# Reading a nanobody against dUTP diphosphatase

The target is a bacterial dUTP diphosphatase, and the binder is a nanobody. Every structure and every verdict on binding here comes from computation, and none has been measured. Residues are numbered sequentially along each chain.

Target: MVQSVHIRSKTANVIPAPPLNYHKLDKRVKDLFQATKGSACFDISAHVPYEGLIPIPPGERILIPTGIVFDIPEGHSVRLHPRSGMAFKKGLTLVNAEGIIDSDYVEEVFVALHNVSGKEQIVSHGERIAQAEMVRSLVYKIFQVDERPERKTSRSGGFGSTGTK

Starting nanobody: QVQLQESGGGLVQPGGSLRLSCAASGDISGLSRTGWYRQAPGHQRELVAVKFRTGDTKYTESVKGRFTISRDNARKMVYLQMNSLKPEDTAVYYCNALVFIKIGDFKRYEDYWGQGTQVTVSS

The predicted pose of the binder on its target:
């Protein structure tokens, strides 16, 4: 009788993420690239026709076009994050802290910038105004339950006492 | 909702001058930037001069010292004074206005363009 056979299956547990395809609405839209092979994020640039300039008055919240349309694979989403250079040097932050682009969104991506500086700021065509990453999204359902969940730990320094009195 | 109408183009000899005018009408309450662009045959439309709401101006390098953008807010007019004209300035010149429009709690810009006025510089 065969004693033991170590079968190391060629497993799907190390399946690379599907590609993130994108479409440029205009040939002058800046191409996307990851700065290094292991980069989690890639930059998103402003698209302003004819190498134009967009002023953002102090305190304003402005949608900036990117000219990018993502084809996000099912089960994934794209997250938009602020760039420290924009925030520190120009006082331009993301209005919504983090943009979330679901896989069924197949329209132009906009970056919502908020000018928190005390002066007008200028965004130029091709300027990197956000960074983005694709992430795997959990598929789940949300259920309301009538009974409060039971405590999952007892406190030895944690969430209150075990007694009620 | 903004309409722009250019005038003042024409044929001029090298070294000559022209003054382009742009009349704006409609709702310009969100006006943030006005400017002039040009497009020569076989070329992309390019920035010539812009004037921001703050009064700041920017010019493409090839026209600095020769062209001056100005604005008359009372008359809703934008001007481009073009001096020392060269054959390479030959193009259709477009008036442009950048206006912020409101979408919910956000603003988004819209570009408005005139129909263009031809400037031809030839001997």
């Amino acid at each position: 009788m065969v004693q033991s056979v170590h079968i190391r299956s060629k497993t799907a547990n190390v399946i690379p993420a599907p590609p993130l395809n994108y479409h440029k609405l205009d040939k002058r839209v800046k191409d996307l690239f990851q700065a290094t092979k292991g980069s989690a994020c890639f930059d998103i640039s402003a698209h302003v026709p004819y190498e134009g300039l967009i002023p953002i008055p102090p305190g304003e919240r402005i949608l900036i076009p990117t000219g990018i349309v993502f084809d996000i694979p099912e089960g994934h989403s794209v997250r938009l994050h602020p760039r420290s250079g924009m925030a520190f040097k120009k006082g331009l932050t993301l209005v919504n802290a983090e943009g979330i682009i679901d896989s069924d969104y197949v329209e132009e991506v906009f970056v919502a910038l908020h000018n928190v500086s005390g002066k007008e700021q200028i965004v130029s065509h091709g300027e990197r105004i956000a960074q983005a990453e694709m992430v795997r999204s959990l598929v789940y359902k949300i259920f309301q339950v009538d009974e409060r969940p039971e405590r999952k730990t007892s406190r030895s320094g944690g969430f209150g006492s075990t007694g009620t009195k | 909702q903004v309409q722009l109408q250019e005038s003042g183009g024409g044929l001029v000899q090298p070294g000559g001058s022209l003054r382009l005018s742009c009349a704006a009408s409609g709702d310009i309450s969100g006006l943030s930037r006005t400017g002039w662009y040009r497009q020569a045959p076989g070329h992309q439309r390019e920035l010539v001069a812009v004037k921001f709401r703050t009064g700041d101006t920017k010019y493409t390098e090839s026209v600095k010292g020769r062209f001056t953008i100005s604005r008359d807010n009372a008359r809703k007019m934008v001007y481009l004074q073009m001096n020392s004209l060269k054959p390479e300035d030959t193009a259709v010149y477009y008036c442009n206005a950048l206006v912020f429009i409101k979408i919910g709690d956000f603003k988004r810009y819209e570009d408005y363009w005139g129909q263009g006025t031809q400037v031809t510089v030839s001997s």

## D105→T and F106→S

Two neighbours in the nanobody's CDR3 change. D105 only grazes the target's R61, while F106 rests its ring against the target's L63 and V95. What happens when the ring becomes a small hydroxyl and the acid becomes a threonine?

The variant is predicted to bind worse, so the starting design remains the best design so far. The model offers no reliable placement for either new residue. A likely reason is that serine is too small and polar to cover the greasy surface F106 occupied, though the two mutations are not separated.

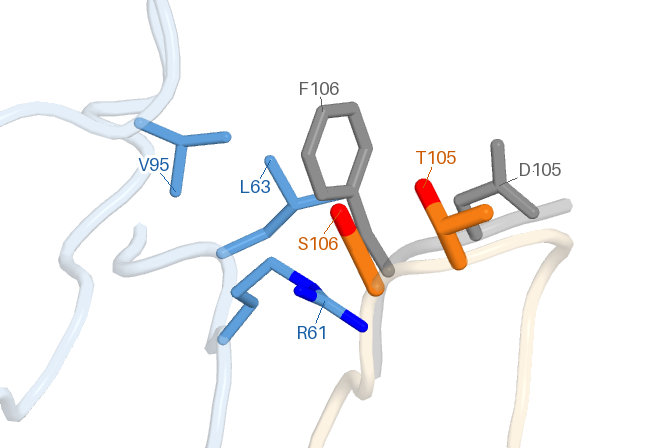
Close-up of F106→S and D105→T on the nanobody, with the target's R61, L63 and V95. Only one of the repeated predictions is pictured each time, with dashes for its possible hydrogen bonds; only those that persist from model to model count as bonds in the text.

## R33→A, L98→V and R108→P

R33, in CDR1, reaches the backbone of the target's L53 with a side-chain hydrogen bond. In CDR3, L98 sits on the target's P55, and R108 lies along L63 and F110. Can the nanobody trade all three for smaller or stiffer residues?

This one ranks far worse, and the best design so far is unchanged. The new contacts cannot be read with confidence. Proline is rigid and may disturb the shape of CDR3, but with three mutations made together the blame cannot be assigned.

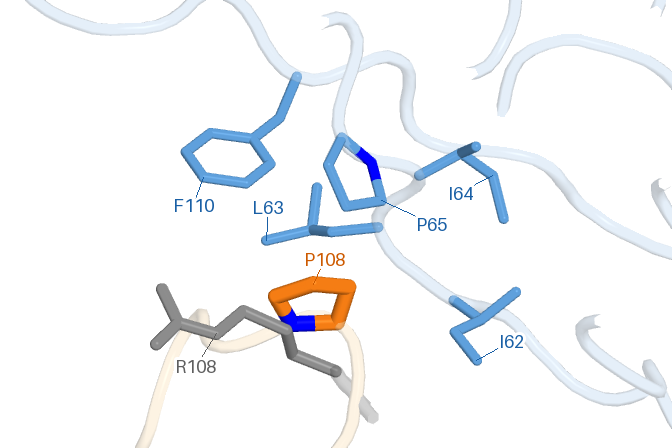
Close-up of R108→P on the nanobody, with the target's I62, L63, I64, P65 and F110.

## F52→H, K58→I and Y109→S

In CDR2, F52 packs against the target's L53, P55 and I122, and K58 leans on L53. In CDR3, Y109 packs on I54 and P65, and its side chain hydrogen-bonds to the backbone of H47. How much of this survives a histidine, an isoleucine and a serine?

The mutations are predicted to weaken binding, and the variant is set aside. Its interface is too uncertain to describe. Two large aromatic side chains give way to more polar ones, one of them tiny, which probably leaves the target's greasy surface poorly covered.

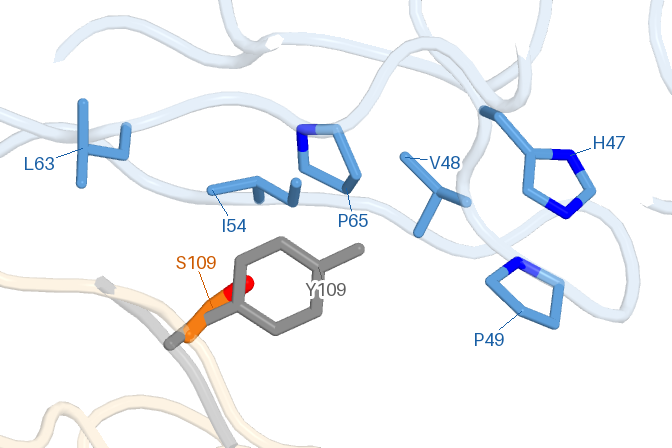
Close-up of Y109→S on the nanobody, with the target's H47, V48, P49, I54, L63 and P65.

## F100→W and Y109→M

F100, near the middle of CDR3, packs on the target's P55 and I62. Y109 has the contacts just described. Suppose the first ring grows larger and the second becomes a flexible, greasy chain: does the interface gain?

The variant ranks worse, so it goes no further. W100 packs on the target's P57 and I62, and M109 on I54 and I62, without the old hydrogen bond. Elsewhere, the nanobody's T54 loses its contact with E120 and L98 loses P55. Those losses may outweigh what the new side chains bring.

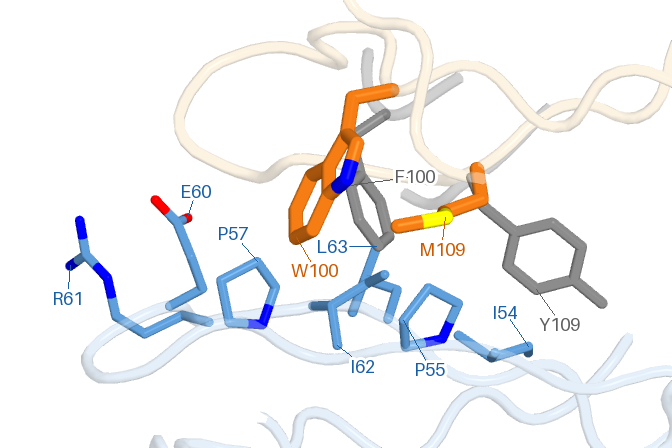
Close-up of Y109→M and F100→W on the nanobody, with the target's I54, P55, P57, E60, R61, I62 and L63.

## L31→I and R33→S

Back to CDR1. L31 has no steady contact with the target, while R33 still holds the backbone of L53 through its side chain. Would you give up that hydrogen bond for a short serine?

The pair is predicted to strengthen binding, and both mutations carry forward in the new best design so far. Curiously, neither I31 nor S33 makes a steady contact, so the contacts alone do not explain the gain. One possibility is that a charged arginine beside greasy residues costs more than its hydrogen bond returns.

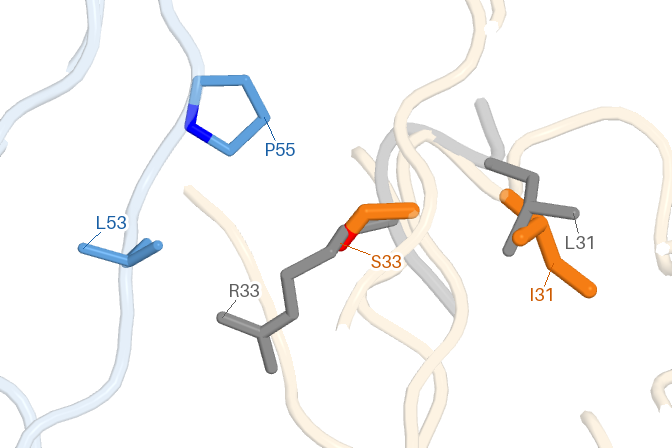
Close-up of R33→S and L31→I on the nanobody, with the target's L53 and P55.

## V50→L and F52→I

Both positions are in CDR2. V50 just reaches the target's L53, and F52 packs on L53, P55 and I122. If one side chain grows and the other shrinks, does the greasy contact balance out?

Apparently not: the variant is predicted to bind worse, and the best design so far stands. L50 does pack on the target's L53, but I52 merely grazes E120 and I122. Isoleucine is smaller than phenylalanine and has no ring, so it probably fills this site less well.

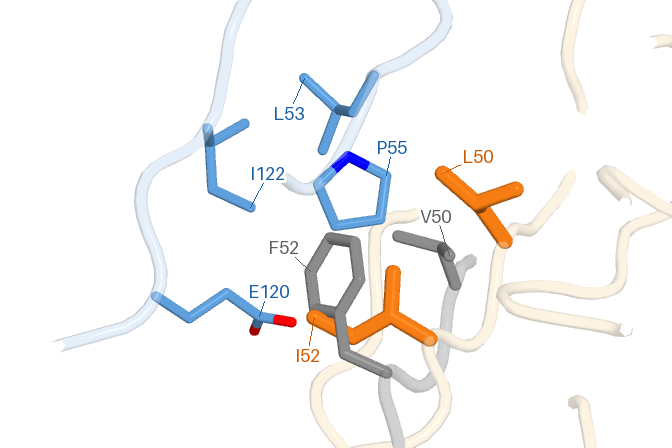
Close-up of F52→I and V50→L on the nanobody, with the target's L53, P55, E120 and I122.

## S32→V and Y109→L

S32, in CDR1, lightly touches the target's P55. Y109 in the current best packs on I54, P55 and I62, and its side chain hydrogen-bonds to the backbone of P55. Can two plain greasy side chains do the same work?

The swap is predicted to weaken binding, and it is not kept. V32 gains a firm contact with the target's P55, yet L109 keeps only I54. Leucine has neither the aromatic ring nor the hydroxyl of tyrosine, which may be why so much of that contact disappears.

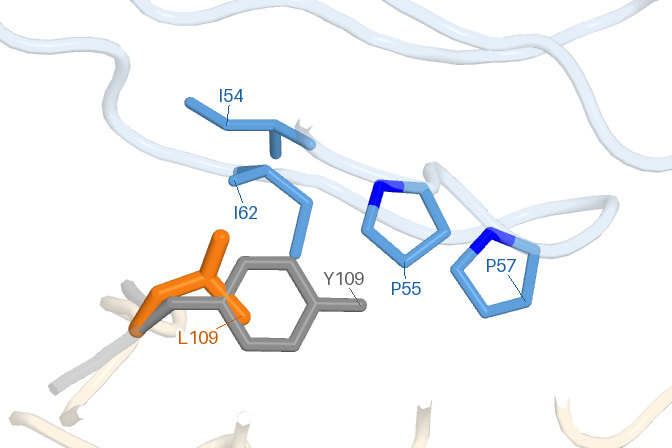
Close-up of Y109→L on the nanobody, with the target's I54, P55, P57 and I62.

## F52→D, F100→H and Y109→W

Now three aromatic positions change together. F52 packs on the target's L53, P55 and I122; F100 on I62; Y109 on I54, P55 and I62, with its hydrogen bond to the backbone of P55. What would an acid, a histidine and a larger ring do there?

The variant ranks far worse and is dropped. No trustworthy contacts emerge for the three replacements. Aspartate puts a negative charge among greasy target residues, with the acidic E120 close by, and that is a plausible source of trouble. The effects of H100 and W109 remain tangled up with it.

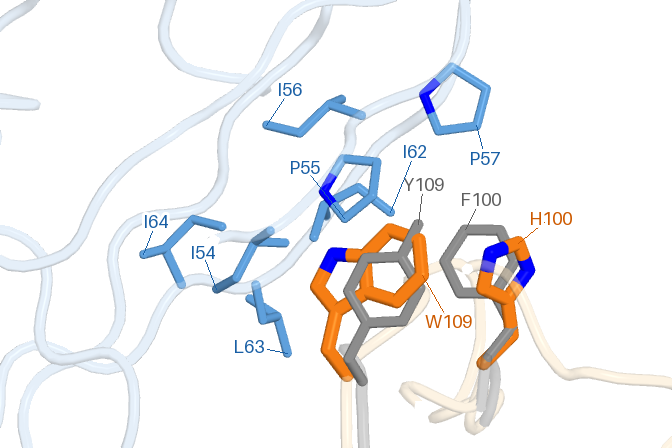
Close-up of Y109→W and F100→H on the nanobody, with the target's I54, P55, I56, P57, I62, L63 and I64.

## R108→K and Y109→F

These are gentler changes. R108 packs on the target's F110, and lysine keeps its positive charge. Y109 would keep its ring but lose the hydroxyl that bonds to the backbone of P55. Is that hydroxyl essential?

The variant ranks about level with the best design so far, which is retained. K108 still packs on the target's F110, and F109 still packs on I54, P55 and I62. The likely lesson is that the ring matters more here than the hydroxyl, although a small effect from R108→K could be hiding a cost.

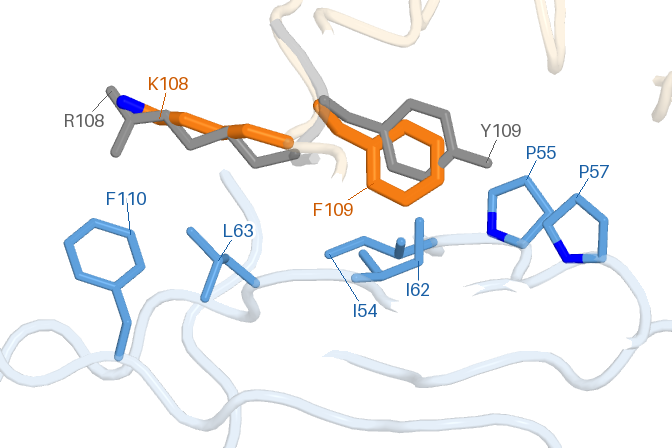
Close-up of Y109→F and R108→K on the nanobody, with the target's I54, P55, P57, I62, L63 and F110.

## S32→Q, F100→M and D105→G

S32 grazes the target's P55, F100 packs on I62, and D105 has no steady contact. Here the serine lengthens, the ring becomes a flexible thioether chain, and the aspartate loses its side chain altogether. Does CDR3 miss the ring at position 100?

The variant is predicted to bind better, and all three mutations enter the new best design so far. Q32 lightly touches the target's P55 and P57, M100 packs on P57 and E60, and G105 touches nothing steadily. The unchanged T54 also gains a side-chain hydrogen bond to E120. Methionine's flexibility may suit this surface, but the three contributions are not isolated.

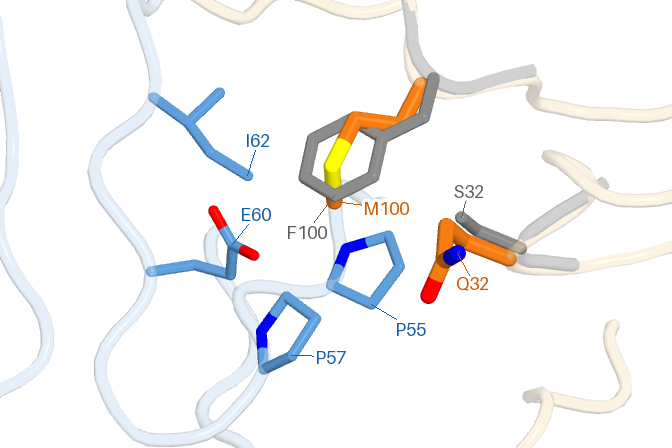
Close-up of F100→M and S32→Q on the nanobody, with the target's P55, P57, E60 and I62.

## K107→L and R108→W

K107 packs on the target's E60 and forms a salt bridge with it, while its backbone hydrogen-bonds with that of L63. R108 grazes I62, L63 and F110. Would two greasier side chains hold on more tightly?

They are predicted to bind worse, so K107 and R108 stay. Yet the new contacts look generous. L107 packs on the target's P57, E60 and I62 and has backbone hydrogen bonds with R61 and L63, while W108 packs on L63 and F110. The nanobody's K102 even forms a new salt bridge with E60, although M100 loses that residue. Losing the positive charge at 107 may matter, but the contacts do not settle it.

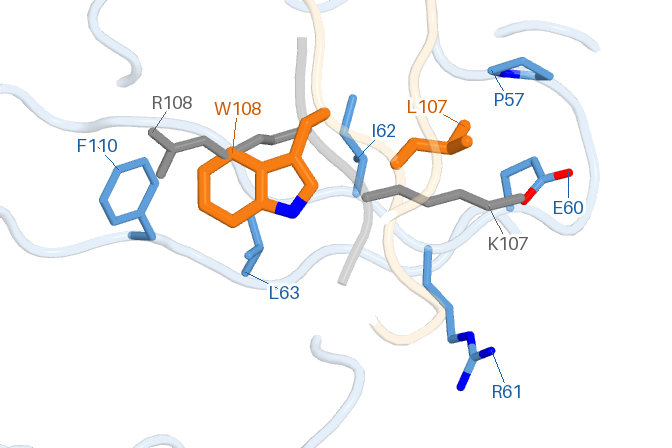
Close-up of K107→L and R108→W on the nanobody, with the target's P57, E60, R61, I62, L63 and F110.

## F52→W, T54→L and L98→G

F52 packs on the target's L53, P55 and I122. T54 packs on E120 and hydrogen-bonds to it through its side chain, and L98 brushes L53, I54 and P55. What if the ring grows, the hydroxyl goes, and the leucine vanishes?

This variant ranks far worse, leaving the best design so far in place. The model gives no dependable view of the new contacts. Leucine cannot hydrogen-bond to E120 through its side chain, which offers one likely reason, but W52 and G98 could be equally at fault.

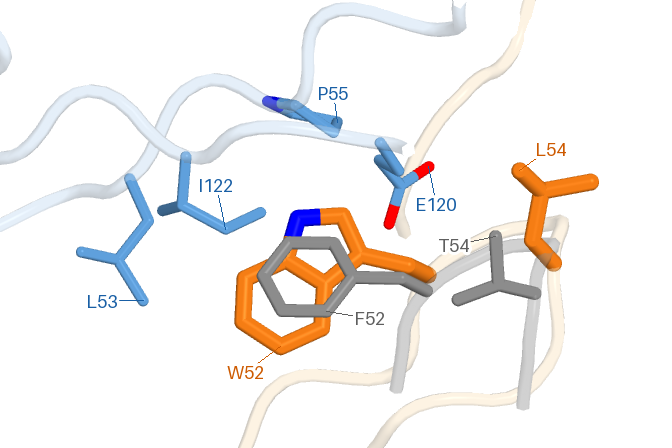
Close-up of F52→W and T54→L on the nanobody, with the target's L53, P55, E120 and I122.

## R53→G, T54→S and V99→K

T54 still packs on and hydrogen-bonds to the target's E120. Its neighbour R53 and the CDR3 residue V99 have no steady contact. Can a smaller residue that keeps the hydroxyl serve E120 as well as threonine does?

The variant is predicted to strengthen binding, and its three mutations join the new best design so far. S54 keeps the packing and the side-chain hydrogen bond to the target's E120, and adds one from its own backbone. G53 now grazes E120, and K99 remains without steady contact. Nearby, S33 packs on P55 and F52 reaches E120. Less bulk at 53 and 54 may allow a closer approach, though the mutations are not tested apart.

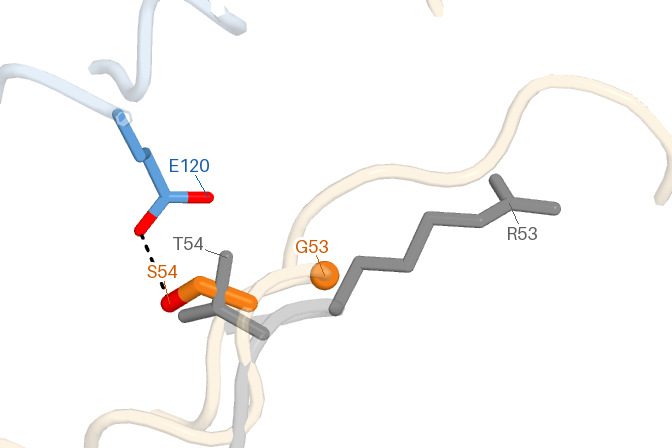
Close-up of T54→S and R53→G on the nanobody, with the target's E120.

## V50→E, F52→M and G105→W

V50 brushes the target's L53, F52 packs on L53, P55, E120 and I122, and G105 has no steady contact. If methionine can replace phenylalanine at position 100, can it do so at position 52, alongside a new acid and a new tryptophan?

The combination ranks worse and is not carried forward. M52 touches the same four target residues as F52, E50 packs on L53, and W105 finds no steady partner. The contact list therefore explains little. A charged glutamate against greasy L53 is one plausible cost.

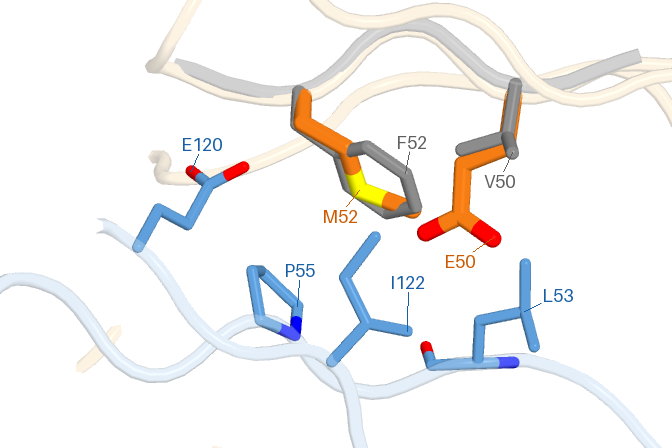
Close-up of F52→M and V50→E on the nanobody, with the target's L53, P55, E120 and I122.

## F52→I and Y109→F

F52 packs on the target's L53, P55, E120 and I122. Y109 packs on I54, P55 and I62 and hydrogen-bonds to the backbone of P55. Is a smaller greasy residue at 52 acceptable now, if 109 keeps its ring?

It is predicted to bind worse, and the best design so far holds. F109 keeps its packing, but I52 retains only the target's P55 and E120. V50 gains L53 and G53 gains a backbone hydrogen bond to E120, while L47 loses L53 and D56 moves away from the like-charged E120. Since Y109→F made little difference alongside R108→K, the smaller side chain at 52 is the likelier culprit.

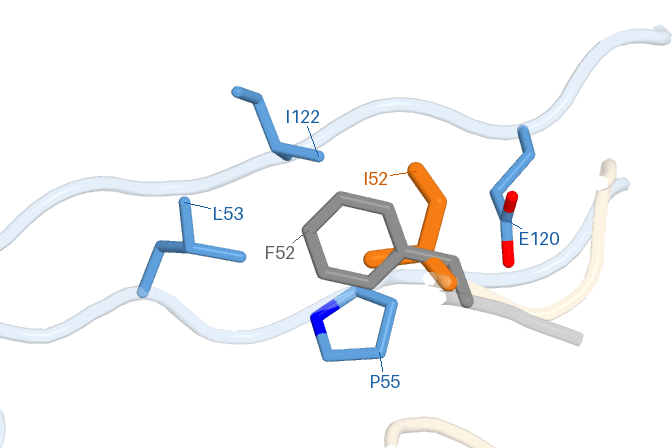
Close-up of F52→I on the nanobody, with the target's L53, P55, E120 and I122.

## The design that comes out on top

The overall best is the variant that introduced R53→G, T54→S and V99→K, which also carries L31→I, S32→Q, R33→S, F100→M and D105→G. It is predicted to bind far better than the starting nanobody.

Final nanobody: QVQLQESGGGLVQPGGSLRLSCAASGDISGIQSTGWYRQAPGHQRELVAVKFGSGDTKYTESVKGRFTISRDNARKMVYLQMNSLKPEDTAVYYCNALKMIKIGGFKRYEDYWGQGTQVTVSS

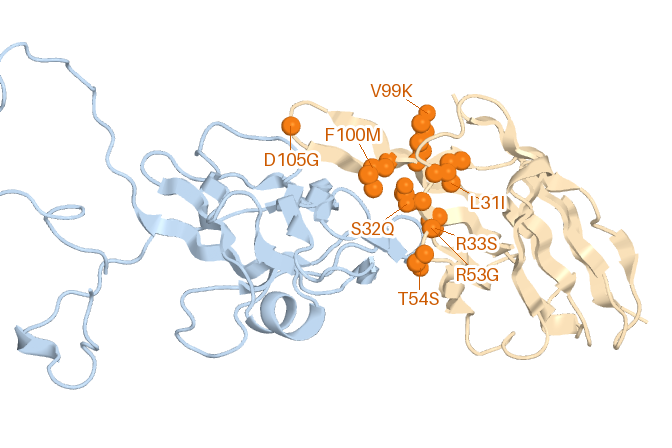
The whole final complex, with the target in pale blue, the nanobody in pale orange, and the side chains that differ from the start as orange spheres.

## What this target wants from a binder

The predictions favor a broad aromatic side chain at nanobody position 52, set against the target's L53, P55 and I122. Both isoleucine variants rank worse, and no other replacement there ranks better, though each came with other mutations. Beside it, position 54 suits a small residue with a hydroxyl facing E120.

In CDR3, position 109 favors a ring over I54, P55 and I62. Phenylalanine looks tolerable, while leucine, methionine and serine all appear in weaker variants. Position 100 accepts flexible, greasy methionine near P57, E60 and I62. At 107, a positive charge facing E60 looks worth keeping, and at 106 a greasy ring against L63 does too, though each rests on a single paired variant.

What is best avoided? Acids among the greasy residues around L53, small polar side chains where rings now pack, and proline at 108 all appear in weaker variants, though never alone. Nor is a longer contact list a safe guide: R33 gave up a hydrogen bond in a variant predicted to improve, while L107 and W108 gained contacts in one predicted to decline.